Engineer: A lysine on one strand of the target, a DUF371 domain-containing protein, faces a cluster of aspartates on our antibody Fv.

The target sequence is: MKHVYSFKAHGHENIRSKHQTTLMTTTDSELTPRGDCIIAVSASTGLQQLPLEIKEAAKKPETKITLTLFVEDYSFKTVGRGDSELTYSDPVDIVARKSTYTCGRTLMVDADKAATDIPETILEILQDPNTIIKIQLTYETQ

The starting design is: VH: QVQLVQSGAEVKKPGASVKVSCKASGYTFTGSDMHWVRQAPGQGLEWMGYIAIKKGRTKYNEKFRGKATMTSDTSASTAYMELSSLRSDDTAVYYCARKNGPDLGLDYWGQGTTVTVSS VL: DIVMTQSPSTLSASVGDRVTITCKASQDILDVLAWYQQKPGKAPKLLISDASKLESGVPSRFSGSGSGTEFTLTISSLQPDDFATYFCQQYFSMPRTFGQGTKLEIK

Structure prediction before any mutation:
């Protein structure tokens, strides 16, 4: 069983992508350099708005969850898993975590990559506010 | 009212350069980006690049890298595009056009500047 | 580069007709597409942003739809002022690219 959901977001001059354990998108348009987990702003969605069947898939610990970022001719992905405590209740943020911590904005746990793993070539593109970013969420359950 | 007024038509010989101006009024000049688009005689539209006025950052269509140079003068609310080493196939109408945000097309256009390159 | 292909290249129609112009992208551009109208000797005029958002001052007979790779511009009841060339443009990735244009002519 496979579910795919895509949305757009934008670059921002203050994207730093330095956070070692998380990676985040936000619907907010403002960003300071302190927000070092944020890789995309002005996203068209947070977790709350996702379809119910995707939220149900995310609650299964065996679900493989992939976040793929597409920008220009480049892509970057991070892969984690579902968890029974994922609520997908936050309307603003989407957070991939290398840890197992859950809250209303947690997309997935045990992610293999975080914001710091974004290649410099992609980071430079994300720092342009005119950049359109495609985010694709993929849910695979066996 | 937003208005973009471009400099007048130019006739140039091959090898020369030309600098087209685009004077903006009716909005905060530094709040938008300025794009340049060309249209060869009887042809469609071709995007050349832009300058982000606030920070002066430029992005070029690779086809025009080294050929076109985009600059601005914020004190004069004017954007410029210079074409170097002109060839006959650079003959076209050149437009400046404003982009007032990432989710918008080019919402206001200059009247166009005809550049004719002939020997 | 993302290639934008319009169809038809030329369309003949009469005042009052409903016309549809199609734009196809060579890859997924979400809804990041604009439509422009250009009359001879004049600059293009923005009609629609983000595939379907009508620009202020554009008559309501114009509408846009589509996402991904296929997009349409529709004029519900053609007026004399609508005879022009129409261009789509993607601004999803660099370089920004235009379709080749659709010339709408009076029949």
């Amino acid at each position: 069983m496979k579910h795919v959901y895509s949305f757009k977001a934008h670059g921002h001059e203050n994207i730093r992508s330095k956070h070692q354990t998380t990676l985040m998108t936000t619907t907010d348009s403002e960003l300071t350099p302190r927000g070092d987990c944020i890789i995309a702003v002005s996203a068209s969605t947070g977790l709350q708005q996702l379809p119910l069947e995707i939220k149900e898939a995310a609650k299964k610990p065996e679900t493989k969850i992939t976040l793929t970022l597409f920008v220009e001719d480049y892509s970057f992905k991070t892969v984690g898993r579902g968890d029974s405590e994922l609520t997908y209740s936050d309307p603003v943020d989407i957070v991939a975590r290398k840890s197992t911590y859950t809250c209303g904005r947690t997309l997935m746990v045990d992610a293999d990559k975080a914001a710091t793993d974004i290649p410099e070539t992609i980071l430079e593109i994300l720092q342009d506010p005119n950049t359109i970013i495609k985010i694709q969420l993929t849910y695979e359950t066996q | 009212q937003v208005q973009l007024v471009q400099s007048g038509a130019e006739v140039k010989k091959p090898g020369a350069s030309v600098k087209v101006s685009c004077k903006a009024s009716g909005y905060t000049f530094t709040g938008s980006d300025m794009h340049w688009v060309r249209q060869a005689p009887g042809q469609g539209l071709e995007w050349m690049g832009y300058i982000a006025i606030k920070k002066g950052r430029t992005k070029y269509n690779e086809k025009f890298r080294g050929k076109a140079t985009m600059t601005s003068d914020t004190s004069a609310s004017t954007a410029y595009m210079e074409l170097s080493s002109l060839r006959s196939d650079d003959t076209a109408v050149y437009y400046c056009a404003r982009k007032n945000g990432p989710d918008l097309g080019l919402d206001y256009w200059g009247q166009g500047t005809t550049v004719t390159v002939s020997s | 580069d993302i290639v934008m292909t319009q169809s038809p290249s030329t369309l003949s129609a009469s005042v009052g007709d409903r016309v549809t112009i199609t734009c196809k992208a060579s890859q997924d551009i979400l809804d990041v597409l604009a439509w422009y109208q250009q009359k001879p000797g004049k600059a293009p005029k923005l009609l629609i942003s983000d595939a379907s958002k009508l620009e202020s001052g554009v008559p309501s007979r114009f509408s846009g739809s589509g996402s991904g790779t296929e997009f349409t511009l529709t004029i519900s009841s053609l007026q004399p002022d609508d005879f022009a060339t129409y261009f789509c443009q993607q601004y999803f990735s660099m370089p920004r690219t235009f379709g080749q244009g659709t010339k709408l002519e009076i029949k």

How do they meet?

Analyst: With each chain numbered sequentially, that lysine is target Lys8. It forms salt bridges with heavy-chain Asp103 and light-chain Asp31 and Asp50. Nonpolar light-chain residues cover target Ile132 and Lys134 on another strand, while the heavy chain hydrogen-bonds to target loop residues Asp128 and Asn130. All structures and binding outcomes here are computed, and none has been tested experimentally.

Engineer: What does the candidate with heavy-chain D103L, in CDR-H3, do?

Analyst: Predicted binding is essentially unchanged. Aspartate pairs with target Lys8 and hydrogen-bonds to His10, whereas leucine rests against both. Heavy-chain Pro102 also gains contact with target Pro129, and light-chain Arg96 bonds to the backbone of target Asn130. These gains may offset the polar losses. The edit is not kept.

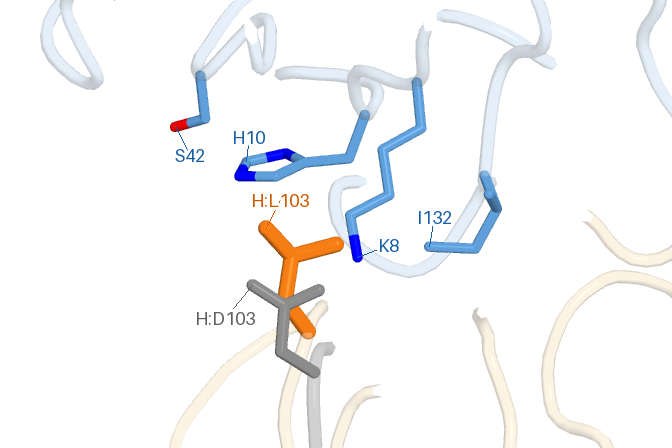
Heavy-chain D103L, with the old side chain gray, the new one orange, and target residues including Lys8 and His10 blue. Each close-up shows one of several predicted models, with close polar atoms joined by dashes; the text follows the consensus of the predictions, so the two can differ.

Engineer: And heavy-chain D103L together with light-chain D50Y, in CDR-L2?

Analyst: The calculation strongly disfavors it. Both aspartates pair with target Lys8, and with them replaced no reliable pose emerges. Since D103L alone is tolerated, the trouble may be the bulky tyrosine or the combined loss of negative charge around the lysine.

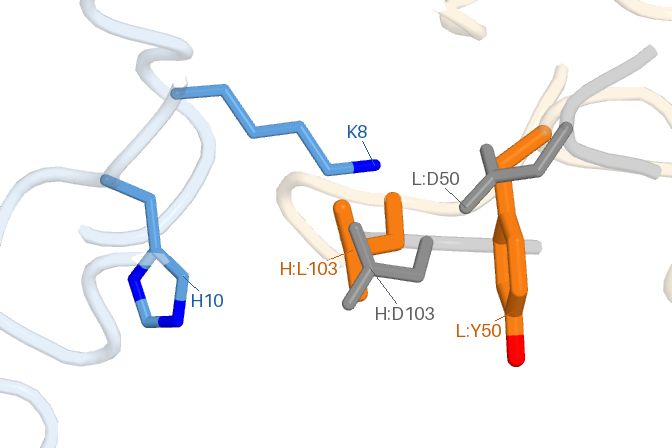
Heavy-chain D103L and light-chain D50Y beside target Lys8 and His10.

Engineer: What about heavy-chain P102W, in CDR-H3?

Analyst: It performs about like the starting design in silico. Proline lies against target His10, which tryptophan only grazes, and heavy-chain Asp103 loses its bonds to target Lys8 and His10. New packing may compensate: heavy-chain Lys99 and Leu104 reach target Asn130, and the leucine also meets His10. The starting design stays.

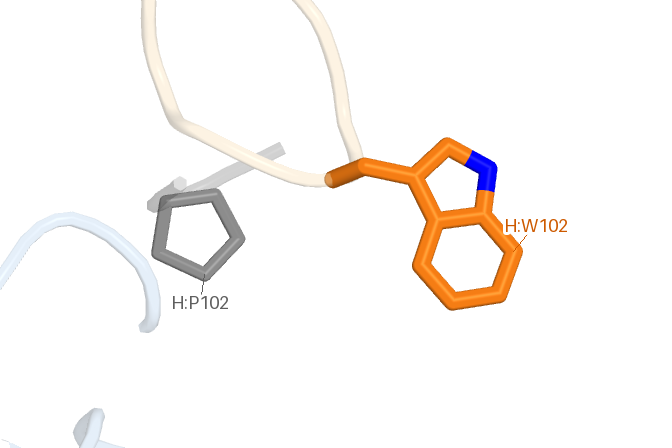
Heavy-chain P102W, with the old binder laid onto the new pose and no target residue near enough to draw.

Engineer: How do light-chain L30W and M94R fare, in CDR-L1 and CDR-L3?

Analyst: Predicted binding is much weaker. Light-chain Leu30 lies along target Lys8 and Lys134, while Met94 contacts target Glu72 and bonds to it through the backbone. The candidate has no dependable pose, so crowding by the larger side chains is only a guess, and neither edit can be singled out.

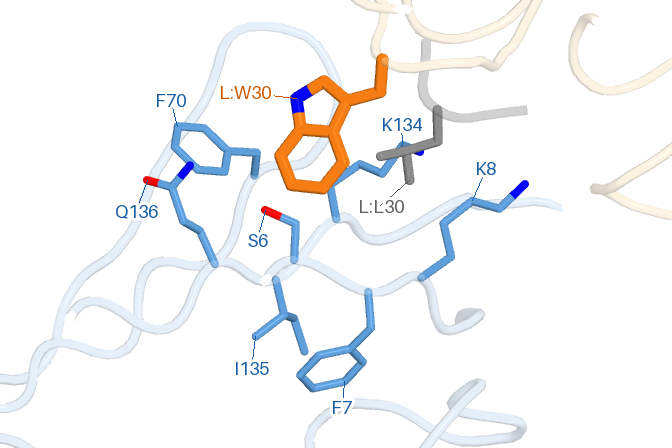
Light-chain L30W among target residues including Ser6, Phe7, Lys8 and Lys134.

Engineer: And heavy-chain D33F with R57L, in CDR-H1 and CDR-H2?

Analyst: That pair underperforms in silico. Phenylalanine trades a hydrogen bond to target Asn130 for packing against Pro129 and Asn130, and heavy-chain Tyr50 loses its packing there. Heavy-chain position 57 only skims the target either way. Contacts appear elsewhere, including a salt bridge from heavy-chain Lys54 to target Glu13, but nonpolar replacements may suit this polar loop poorly.

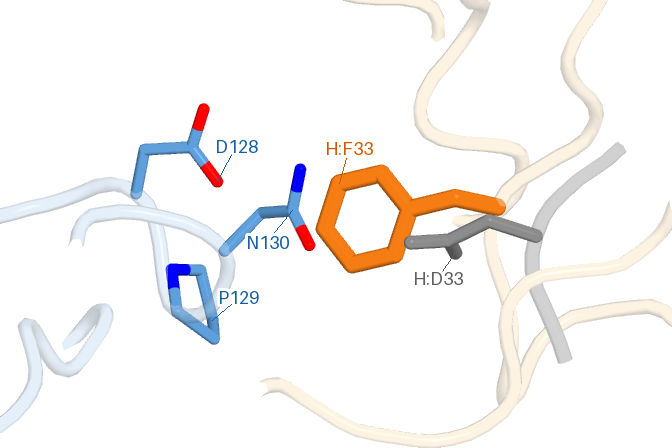
Heavy-chain D33F beside target Asp128, Pro129 and Asn130.

Engineer: What happens with light-chain F92L, in CDR-L3?

Analyst: This is expected to be a much stronger binder, and it becomes the best design so far. Phenylalanine covers target Ile132 and Lys134, while leucine keeps only the lysine contact, and the pose shifts. Heavy-chain Tyr50 now hydrogen-bonds to target Glu72 instead of Asp128, heavy-chain Lys55 loses target Glu13, and heavy-chain Asp33 lies near the like-charged target Asp128. The smaller side chain may let the whole Fv settle better, though the local contacts don't explain so large a gain.

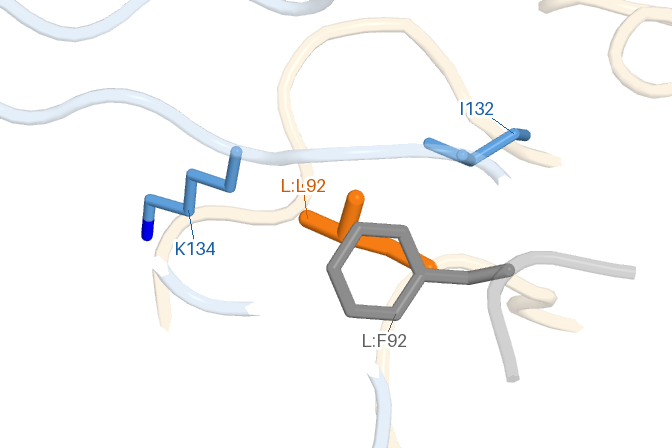
Light-chain F92L beside target Ile132 and Lys134.

Engineer: With F92L carried forward, what do heavy-chain P102Y and D103Q do?

Analyst: Predicted binding is weaker. Proline here touches target His10, Asn130 and Ile132. Tyrosine keeps only His10 of these, adding packing and a hydrogen bond to Ser42. Glutamine makes no lasting contact, so the aspartate's bonds to target Lys8 and His10 disappear. Reaching the serine apparently cannot repay those losses.

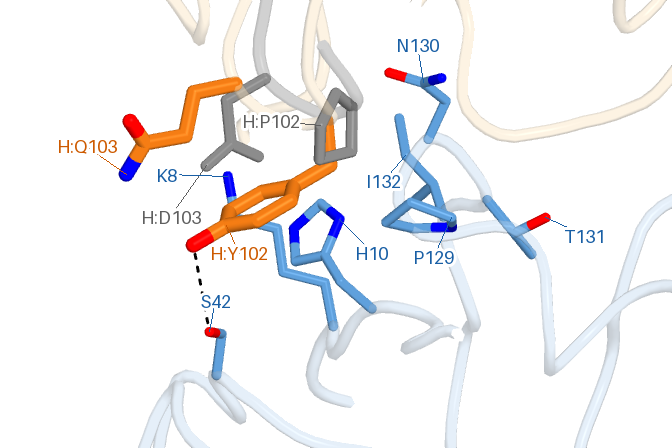
Heavy-chain P102Y and D103Q with target residues including Lys8, His10 and Ser42.

Engineer: And heavy-chain P102Y alone?

Analyst: It is also disfavored by the calculation. Tyrosine contacts target His10, Ser42 and Asn130 but loses Ile132, and heavy-chain Asp103 lets go of target Lys8 and His10. A large ring seems to disturb its neighbor. Tryptophan did so at no net cost in the starting design, so the penalty may depend on the pose and on compensating contacts.

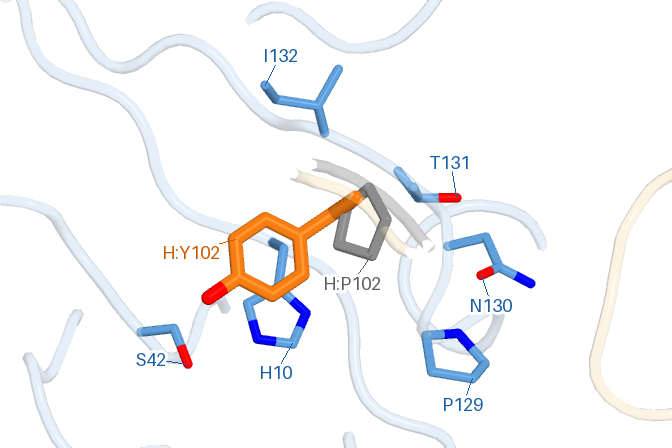
Heavy-chain P102Y with target residues including His10, Ser42 and Asn130.

Engineer: How about heavy-chain S32Q, in CDR-H1, with R57E?

Analyst: This candidate underperforms by a wide margin in silico. In the shifted pose, heavy-chain Arg57 forms salt bridges with target Glu72 and Asp128, while Ser32 just brushes target Asn130. Neither replacement holds a contact, and heavy-chain Tyr50, Lys59 and Gly101 lose polar links too. Repulsion between glutamate and the acidic patch is plausible, although that edit is not isolated.

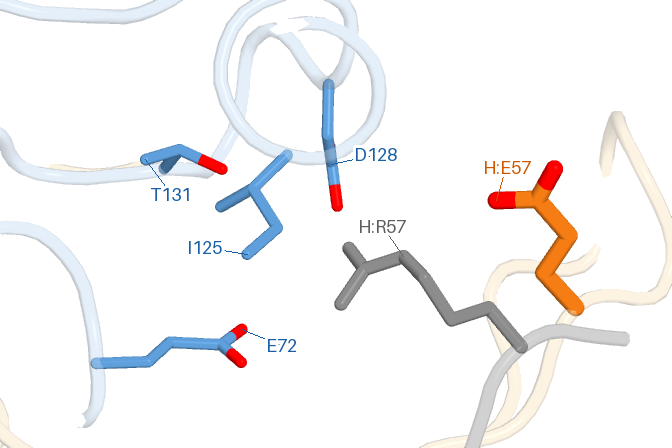
Heavy-chain R57E with target Glu72, Ile125, Asp128 and Thr131.

Engineer: What does heavy-chain D33S give?

Analyst: The calculation shows no clear preference, so it is not kept. Serine removes the negative charge near target Asp128 but gives up aspartate's hydrogen bond and packing with Asn130. The relief and the loss may cancel.

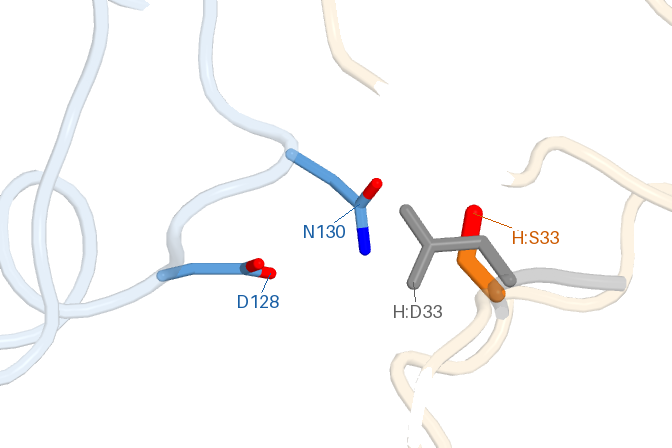
Heavy-chain D33S beside target Asp128 and Asn130.

Engineer: And heavy-chain K99Q with P102N, both in CDR-H3?

Analyst: That is expected to be a far weaker binder. Glutamine bonds to the backbone of target Asn130, a residue the lysine hardly reaches. But asparagine retains just a glancing touch on target His10 in place of proline's packing, and heavy-chain Asp103 loses its polar bonds, even as Leu104 moves against the target. Proline's rigid ring may help shape this loop, though either edit could contribute.

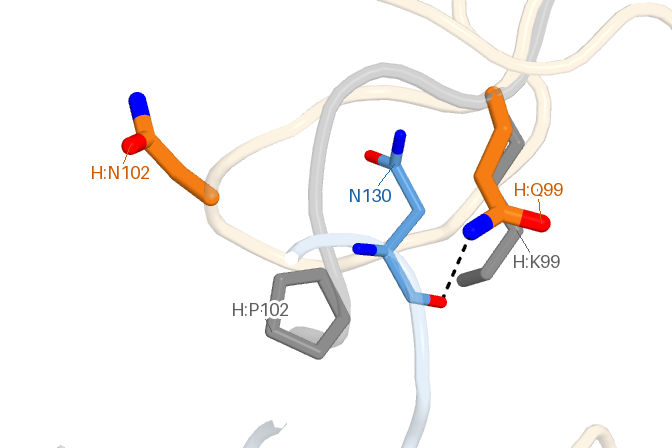
Heavy-chain P102N and K99Q near target Asn130, with the old binder laid onto the new pose.

Engineer: What about heavy-chain D33Q with light-chain S93F, in CDR-L3?

Analyst: Predicted binding is stronger, and both edits join the best design so far. Glutamine stays against target Asn130 and hydrogen-bonds to Asp128, replacing a like-charge encounter. Phenylalanine reaches target Phe70, where serine has no stable contact. Light-chain Asp28 and Leu30 also regain target Lys134. Both the neutral amide and the aromatic packing look suitable, but their shares cannot be separated.

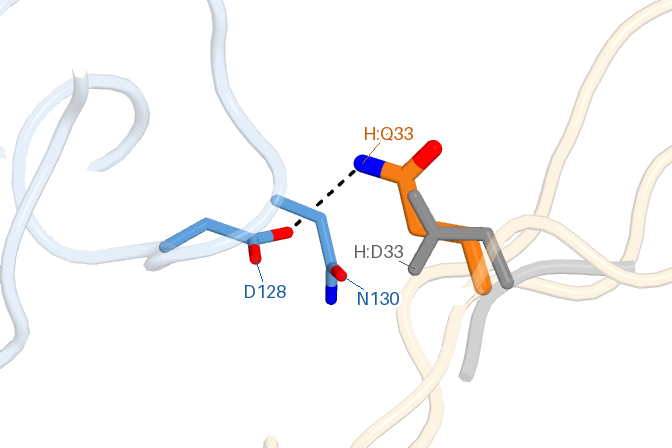
Heavy-chain D33Q beside target Asp128 and Asn130.

Engineer: From there, how do heavy-chain P102Y and light-chain V32G fare?

Analyst: The calculation heavily disfavors them. Tyrosine keeps proline's contact with target His10 but loses Asn130. Glycine removes the CDR-L1 side chain that covers target Ile132, although light-chain Tyr91 gains contact there. P102Y was already unfavorable in an earlier design, and losing valine's nonpolar surface may add to the cost.

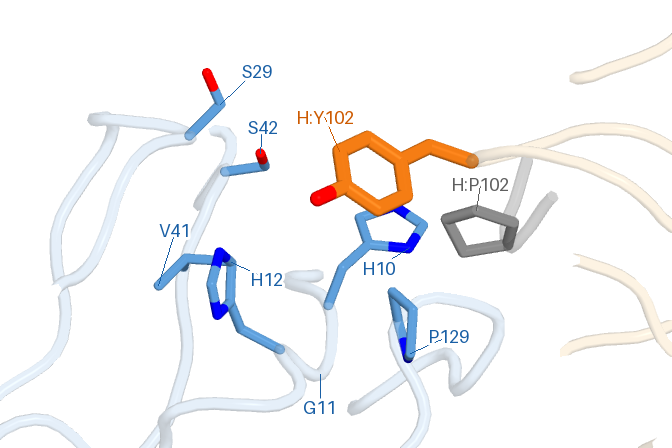
Heavy-chain P102Y among target residues including His10, Ser42 and Pro129.

Engineer: And heavy-chain L104I with light-chain M94A?

Analyst: This candidate outperforms the best design so far in silico and replaces it. Heavy-chain position 104 has no persistent target contact before or after. Alanine keeps methionine's contacts with target Glu72 and Asp73 and adds a backbone-to-backbone hydrogen bond with Glu72. That glutamate also switches its salt bridge from heavy-chain Arg57 to light-chain Arg96. A small side chain may let the loops fit more closely, though isoleucine could help indirectly.

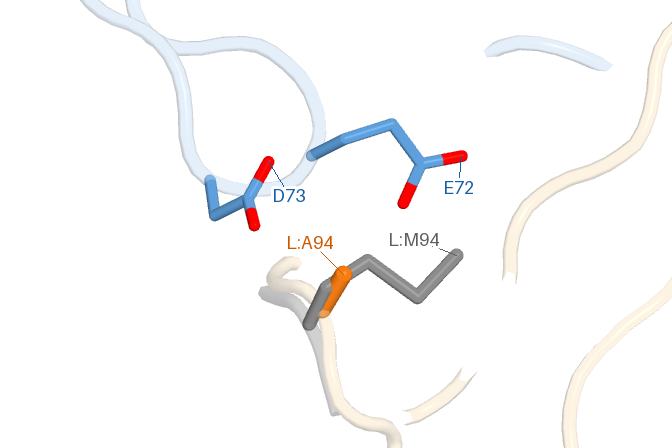
Light-chain M94A beside target Glu72 and Asp73.

Engineer: What do light-chain L92Y and R96K do, both in CDR-L3?

Analyst: Predicted binding is weaker. Tyrosine still covers target Ile132 and Lys134, and lysine still pairs with Glu72. However, light-chain Asp28 and Leu30 lose target Lys134, and light-chain Ala94 loses its backbone bond. An aromatic ring at 92 may hinder the fit, consistent with F92L, but R96K could also matter.

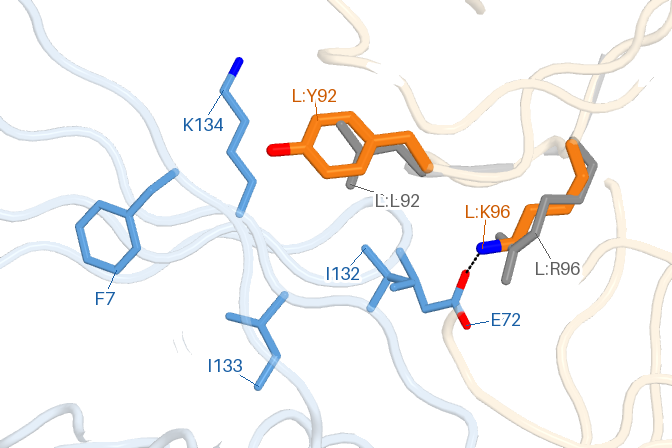
Light-chain L92Y and R96K with target residues including Glu72, Ile132 and Lys134.

Engineer: Which design comes out best overall?

Analyst: The one carrying heavy-chain D33Q and L104I with light-chain F92L, S93F and M94A. Its predicted binding is much stronger than the starting design's, and its interface is modeled with confidence.

Its sequence is: VH: QVQLVQSGAEVKKPGASVKVSCKASGYTFTGSQMHWVRQAPGQGLEWMGYIAIKKGRTKYNEKFRGKATMTSDTSASTAYMELSSLRSDDTAVYYCARKNGPDIGLDYWGQGTTVTVSS VL: DIVMTQSPSTLSASVGDRVTITCKASQDILDVLAWYQQKPGKAPKLLISDASKLESGVPSRFSGSGSGTEFTLTISSLQPDDFATYFCQQYLFAPRTFGQGTKLEIK

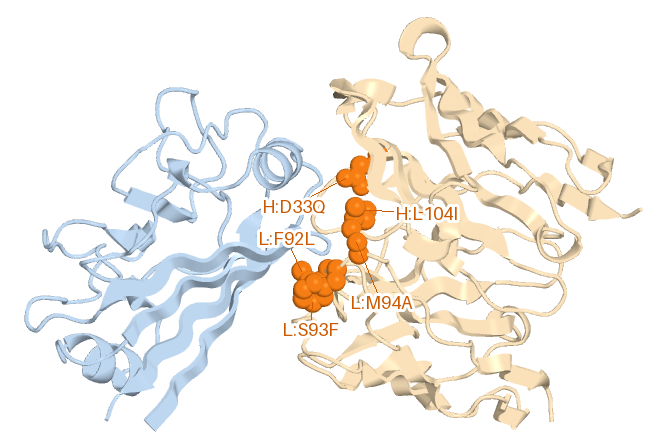
The whole final complex, with the target pale blue, the binder pale orange, and side chains that differ from the start as orange spheres.

Engineer: So what does this target want from a binder?

Analyst: The predictions favor matching charges across the site. Target Lys8 takes heavy-chain Asp103 and light-chain Asp31 and Asp50, while target Lys134 takes light-chain Asp28. The acidic target residues Glu72, Asp73 and Asp128 pair with light-chain Arg96, heavy-chain Lys59 and heavy-chain Arg57, respectively. Neutral hydrogen-bonding side chains, heavy-chain Gln33 and Tyr50, complete that patch.

For packing, they favor aliphatic light-chain Leu30, Val32 and Leu92 over the target's strands, aromatic light-chain Phe93 against target Phe70, and small light-chain Ala94 beside target Glu72. Compact heavy-chain Pro102 fits against target His10 and Asn130.

They argue against tyrosine at heavy-chain 102 and phenylalanine at light-chain 92. On the less certain evidence of paired edits, they also discourage stripping the acidic cluster around target Lys8, placing an acid at heavy-chain 57, enlarging light-chain 30, or removing the side chain at light-chain 32.